User: The target is an antibiotic biosynthesis monooxygenase from Pseudomonadota: MILEIAHFRIQSSADNPGFEAAFAIAQIILASMPGYLGHELHRCIEDPCEYRLLVHWNTVQDHIKGFRESARFAEWRALLQPFFAAPPSAAHYEARFTSHPSC

The starting design is a 74-residue minibinder: SPENERFGEILSRGMRRLRRQHNPEEILKYLRAILRYFDAHERGEPFDVEADAAKLLPENRDILREAVEGLRRV

This is the structural model for those sequences.
Amino acid sequence: MILEIAHFRIQSSADNPGFEAAFAIAQIILASMPGYLGHELHRCIEDPCEYRLLVHWNTVQDHIKGFRESARFAEWRALLQPFFAAPPSAAHYEARFTSHPSC
Amino acid sequence: SPENERFGEILSRGMRRLRRQHNPEEILKYLRAILRYFDAHERGEPFDVEADAAKLLPENRDILREAVEGLRRV
């Protein structure tokens, strides 16, 4: 299990409702992918043009090969691309410390 | 890939027109229609754009028709 953190910046905070509507559709594609385990979209409170997308995958290859190289990724990108001010970036993380009462 | 660039070009034109209206409901309807087109296309099934266009405001119906027409040529 790994965490992808993607960084989005949109062109204007006036677009927050439109971008979030577009994401509500685009997330259907993401959730259909093999190895997908869940996601969260976070809007930055201090700068509403900034978002972080957190996605849990079984493996890095499920994201890189399974999703990023698929026709579904082209559809995903096309739905969100009109809003981006800059190309999104992402990196993958493995948990080192987790603090949960039941885990 | 050239296919990814063509999708992006086609959807960006329609989306820019919709974004200027600041109407998230119209954006949602438009993108749902595009997702239905993608699903139908992947199955080799026909897609009736007019069923989805009827859900949009009259001034936005041609945005969807143009997008689907462009996607069909890719």

What is the site like?

Expert: It is mostly helical. The target offers a nonpolar surface that includes Ala21, Ala22, Ile25, Ile28, Ile29, Ala78, Leu79, Pro82 and Phe83, along with polar Gln11 and charged Asp15, Arg72, Glu75 and Arg77. All structures and binding effects here are computed, so they are plausible estimates rather than measurements.

User: What happens with glycine in place of Leu31, in the binder's second helix?

Expert: Predicted affinity increases greatly, and this variant becomes the incumbent, the design that further substitutions build on. The starting binder cannot be placed reliably on the target, whereas this one can, with Gly31 just grazing target Ile25. Removing the side chain probably lets the helix lie close to the target.

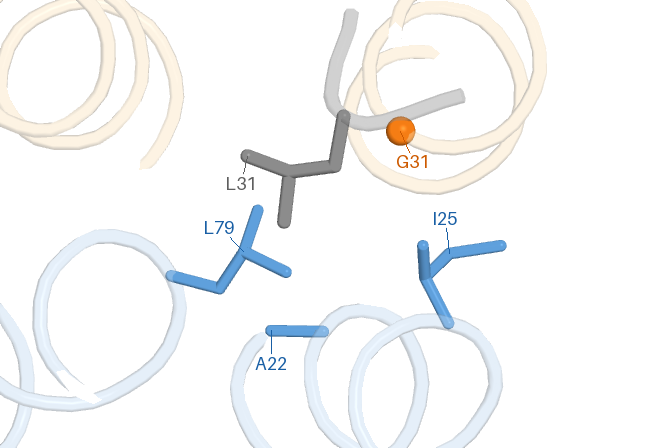
Glycine in place of Leu31 near target Ala22, Ile25 and Leu79, with the old side chain gray, the new residue orange and the target's residues blue. Only one of the repeated predictions is pictured each time, with dashes for its possible hydrogen bonds; only those that persist from model to model count as bonds in the text.

User: And valine in place of Pro24, in the same helix?

Expert: That variant is predicted to bind worse, so proline stays. Both residues rest against target Pro17, and the contacts leave the difference unexplained.

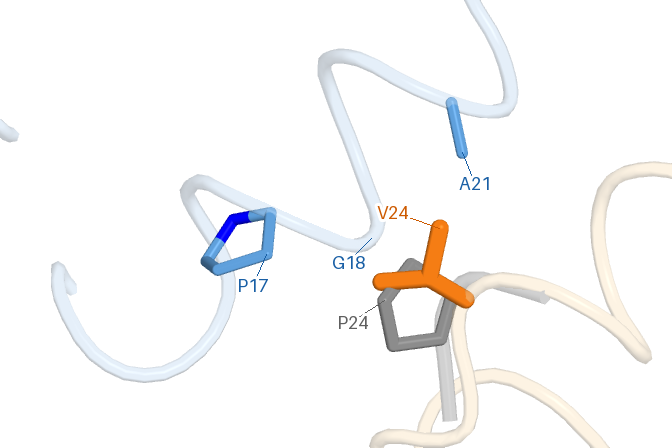
Valine in place of Pro24, with target Pro17, Gly18 and Ala21.

User: What about lysine in place of Ile27, also in the second helix?

Expert: The calculation strongly disfavors it. Ile27 sits against target Gly18, Ala21 and Ala22, and with lysine the binder has no dependable placement. These small residues offer nothing to offset a buried charge, which likely explains the preference for a hydrophobic side chain.

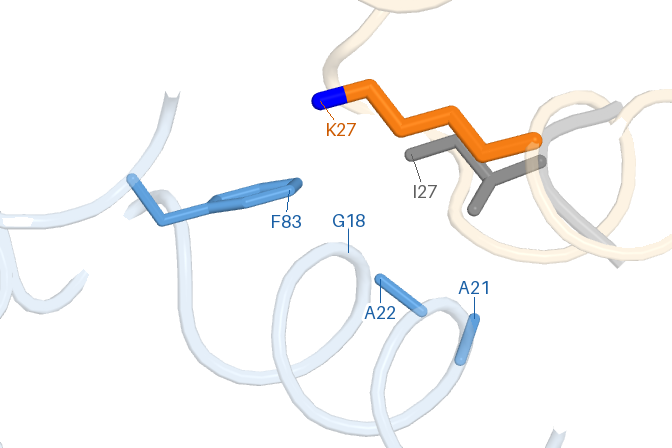
Lysine in place of Ile27, laid onto the incumbent's pose, with target Gly18, Ala21, Ala22 and Phe83.

User: How does phenylalanine in place of Pro24 fare?

Expert: It is predicted to weaken binding considerably. The ring keeps the contact with target Pro17 and adds Ala21, while binder Arg32 now meets target Ile25. The extra contacts bring no benefit, perhaps because a bulky residue fits poorly at the start of this helix.

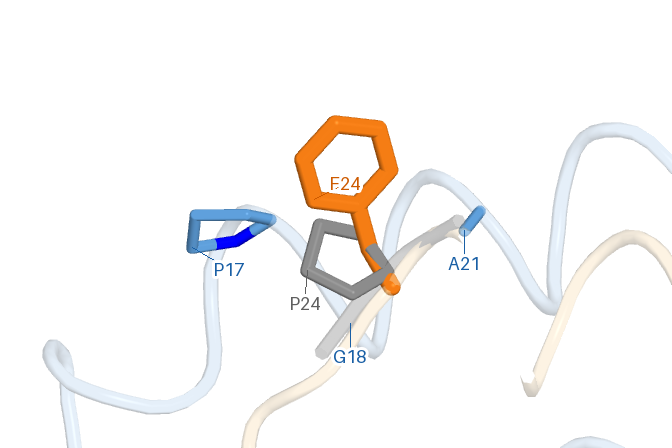
Phenylalanine in place of Pro24, with target Pro17, Gly18 and Ala21.

User: In the first helix, what does tyrosine in place of Met15 do?

Expert: Predicted affinity decreases sharply. Methionine lies against target Leu79 and Phe83, whereas tyrosine touches Ala78 and Leu79. Binder Arg19 also stops packing against target Asp15, although binder Asn4 and Arg19 gain hydrogen bonds to the backbone of target Ser70 and Pro82, respectively. Flexible methionine seems to fit this nonpolar patch better than a rigid ring with a hydroxyl.

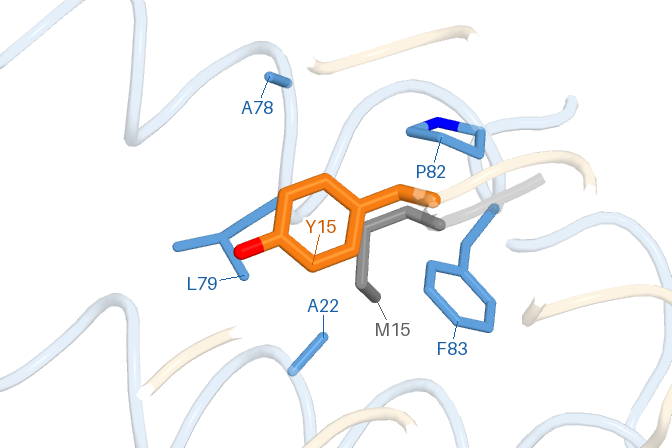
Tyrosine in place of Met15, with target Ala22, Ala78, Leu79, Pro82 and Phe83.

User: And glutamine in place of Asn4, early in that helix?

Expert: Predicted binding is essentially unchanged, and the incumbent keeps asparagine. Either amide contacts target Ala71 and Ala74, so the added length appears to offer nothing new.

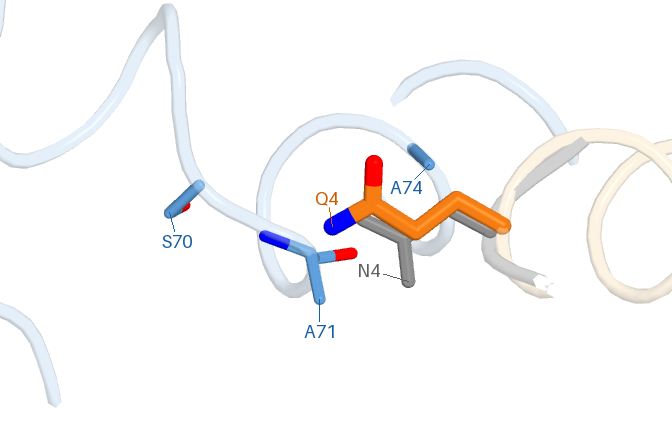
Glutamine in place of Asn4, with target Ser70, Ala71 and Ala74.

User: What about isoleucine in place of Phe7, a turn further along?

Expert: This substitution is computed to be favorable and joins Gly31 in the incumbent. Phenylalanine has no consistent contact with the target, and isoleucine only brushes target Glu75. So light a touch hardly explains the gain.

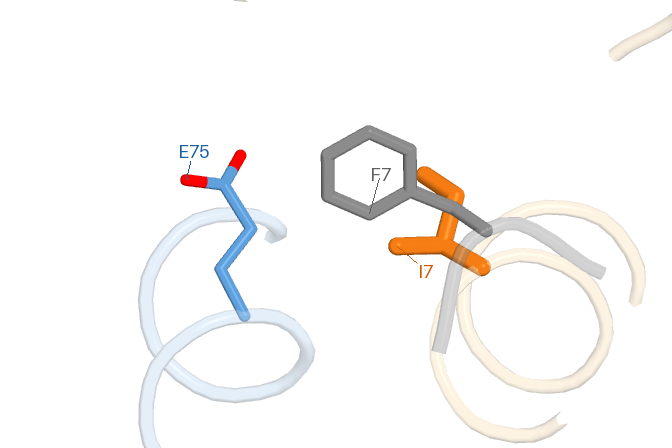
Isoleucine in place of Phe7, with target Glu75.

User: What happens with phenylalanine in place of Gly31?

Expert: The variant is predicted to bind far worse. In the incumbent, Gly31 lightly touches target Ile25 and Leu79; with phenylalanine, the binder's placement becomes uncertain. Leucine at this position has the same problem, suggesting too little room for a large side chain, even a hydrophobic one.

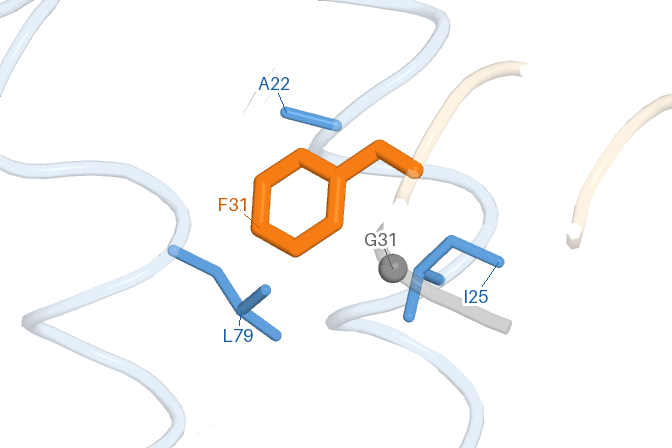
Phenylalanine in place of Gly31, with target Ala22, Ile25 and Leu79.

User: And methionine in place of Pro24?

Expert: It is computed to be highly unfavorable. Methionine still meets target Pro17, but binder Arg19 loses its packing against target Gln11. Proline is compact and often suits the start of a helix, so a longer residue may disturb how this end of the binder sits.

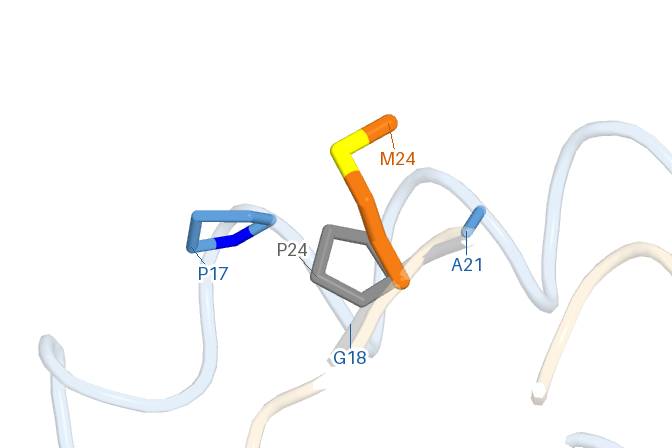
Methionine in place of Pro24, with target Pro17, Gly18 and Ala21.

User: How about methionine in place of Leu35, in the second helix?

Expert: Predicted affinity decreases greatly. Leucine nestles among target Ile25, Ile28 and Ile29. With methionine, the binder adopts a different pose, and the side chain meets target Ile29, Glu75 and Leu79. Both residues are hydrophobic, so leucine's branched shape is probably what suits the isoleucine cluster.

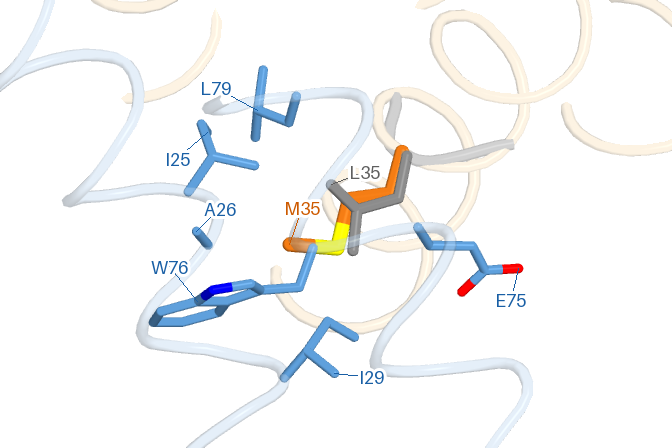
Methionine in place of Leu35, with the old binder laid onto the new pose, near target Ile25, Ile29, Glu75 and Leu79.

User: What about phenylalanine in place of Ser12, in the first helix, together with tyrosine in place of Phe38, in the second?

Expert: The pair is heavily disfavored by the calculation. In the incumbent, Ser12 skims target Ala78 and Pro82, and Phe38 leans on target Glu75. The variant has no reliable docked position. Crowding at position 12 is plausible, but neither substitution can be blamed separately.

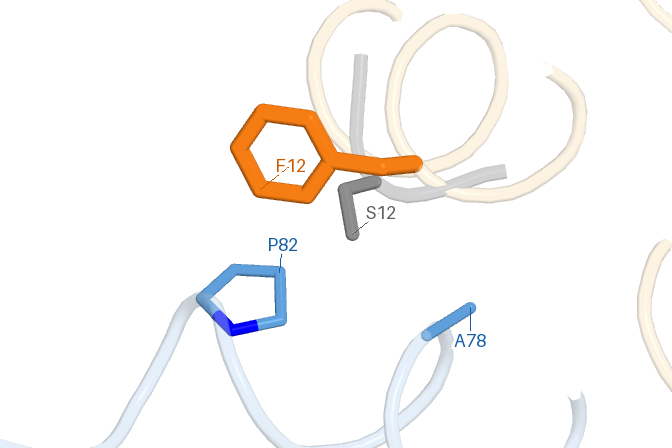
Phenylalanine in place of Ser12, with target Ala78 and Pro82.

User: And histidine in place of Phe38, on its own?

Expert: That is predicted to weaken binding markedly. Phenylalanine's contact with target Glu75 disappears, and histidine finds no lasting partner. Binder Asn4 and Arg19 lose their packing against target Ala74 and Gln11, respectively, and binder His22 loses its hydrogen bond to target Asp15. A more polar ring may sit less well against the glutamate's carbon chain, loosening the wider interface.

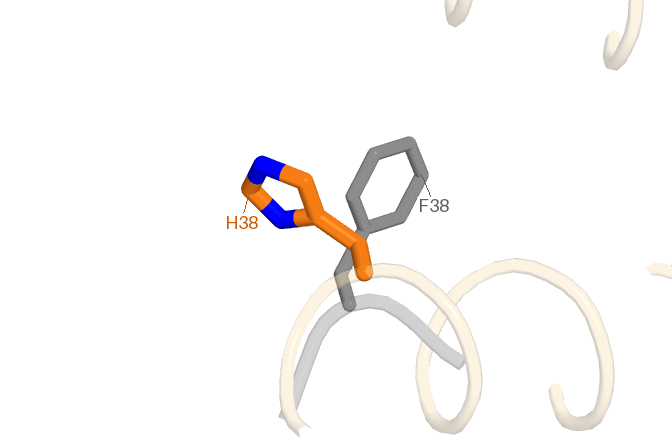
Histidine in place of Phe38, with the old binder laid onto the new pose and no target residue close enough to draw.

User: What does glutamate in place of Arg19, in the first helix, do?

Expert: The variant is predicted to bind much worse. Arginine forms a hydrogen bond with target Gln11 and a salt bridge with Asp15, and lies against both and Phe83. Glutamate keeps the Phe83 contact but puts a negative charge near Asp15, presumably turning attraction into repulsion. A new contact between binder Arg32 and target Ile25 does not compensate.

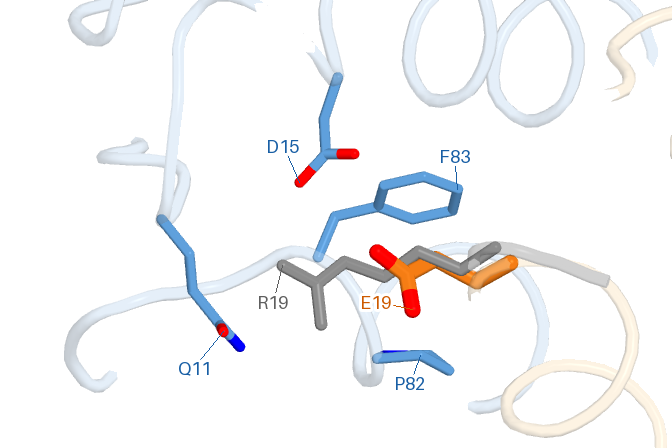
Glutamate in place of Arg19, with target Gln11, Asp15, Pro82 and Phe83.

User: And lysine in place of Leu11, midway along that helix?

Expert: It is computed to be very unfavorable. Both side chains contact target Glu75 and Ala78, and lysine even adds a salt bridge to Glu75. The cost of pulling a charge partly out of water and giving up leucine's hydrophobic bulk may outweigh that pairing.

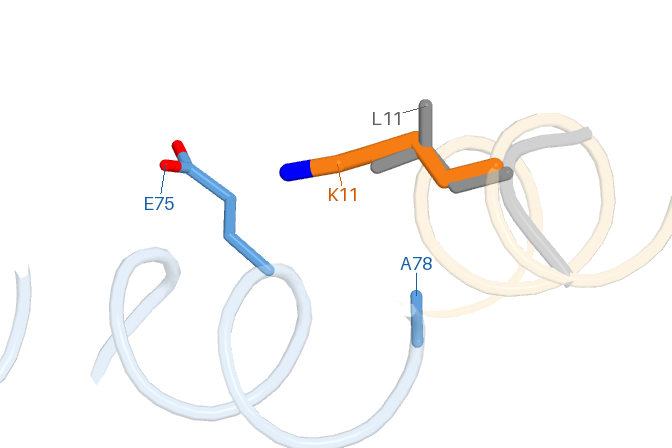
Lysine in place of Leu11, with target Glu75 and Ala78.

User: What about glutamate in place of Gly8, in the first helix, together with isoleucine in place of Phe38?

Expert: Together they are predicted to strengthen binding greatly, and both enter the incumbent. Gly8 only grazes target Ala74 and Ala78, whereas glutamate lies along Arg77 and Ala78 and forms a salt bridge with Arg77. Isoleucine preserves the contact with target Glu75, and binder Glu42 gains a salt bridge to target Arg72. The charge pairs may help, as may glutamate's greater helix propensity, but the credit cannot be divided between the substitutions.

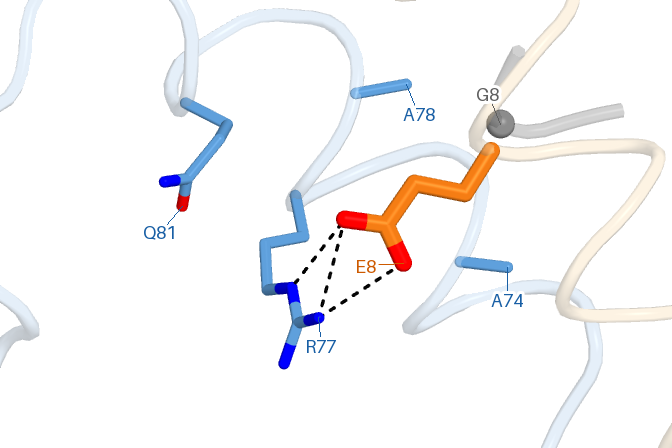
Glutamate in place of Gly8, with target Ala74, Arg77, Ala78 and Gln81.

User: How does valine in place of Pro24 fare on this incumbent?

Expert: Predicted affinity stays about level, and proline is retained. Proline now touches target Pro17 and Gly18; valine touches only Pro17, while binder Ser12 gains packing against target Pro82. Since valine is disfavored in the earlier design, its effect seems to depend on the rest of the binder.

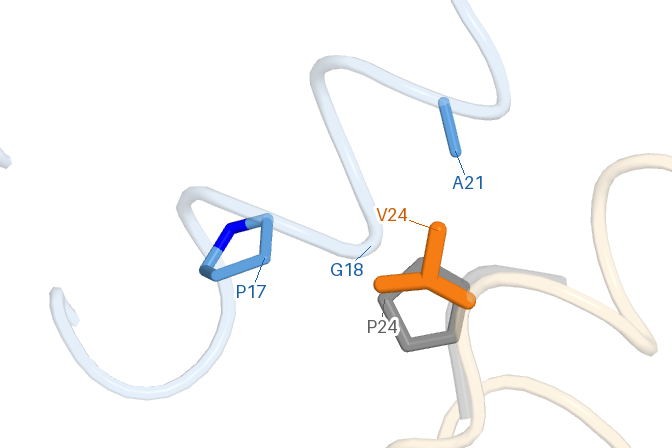
Valine in place of Pro24, with target Pro17, Gly18 and Ala21.

User: And tryptophan in place of Arg19?

Expert: The calculation disfavors it, so arginine stays. Tryptophan rests against target Gln11, Pro82 and Phe83 but lacks arginine's hydrogen bond to Gln11 and salt bridge to Asp15. As with glutamate, packing apparently cannot replace those polar links.

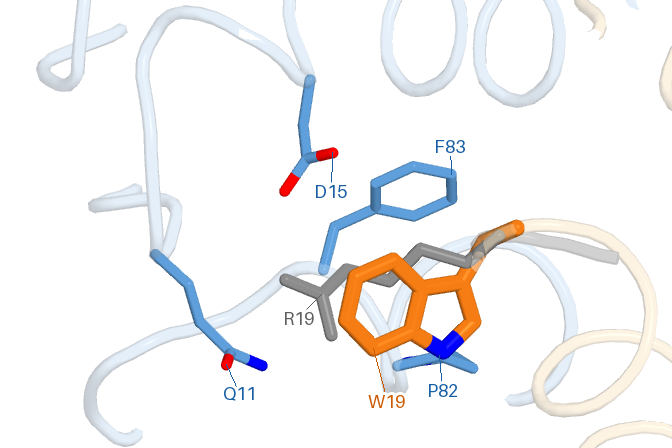
Tryptophan in place of Arg19, with target Gln11, Asp15, Pro82 and Phe83.

User: Which design comes out best overall?

Expert: The one carrying Ile7, Glu8, Gly31 and Ile38. It is predicted to bind far better than the start, with a confidently modelled interface.

Its sequence is: SPENERIEEILSRGMRRLRRQHNPEEILKYGRAILRYIDAHERGEPFDVEADAAKLLPENRDILREAVEGLRRV

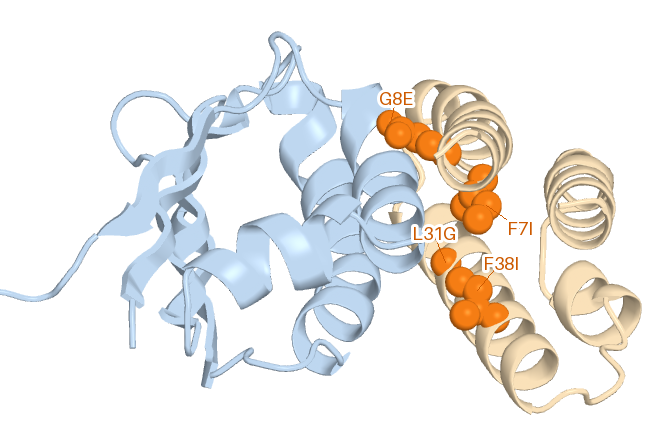
The final complex, with the target pale blue, the binder pale orange and the side chains that differ from the start as orange spheres.

User: So what does this target want from a binder?

Expert: The predictions favor two helices with a closely fitted nonpolar face. On the first, Leu11 meets target Glu75 and Ala78, and flexible Met15 meets target Leu79, Pro82 and Phe83. On the second, branched Ile27, Leu28 and Leu35 cover the target's surface from Gly18 to Ile29. Glycine is preferred at binder position 31, compact proline at 24 and isoleucine at 7, with a nonpolar residue at 38.

Around that core, they favor complementary polar groups: binder Arg19 with target Gln11 and Asp15, binder His22 with target Asp15, and binder Glu8 and Glu42 with target Arg77 and Arg72, respectively. The evidence for Glu8 comes only in combination with Ile38.

They argue against bulk at binder positions 24 and 31, lysine at 11 or 27, tyrosine at 15, methionine at 35, histidine at 38, and giving up arginine's polar links at 19. An added contact, even a salt bridge, does not by itself mean higher predicted affinity.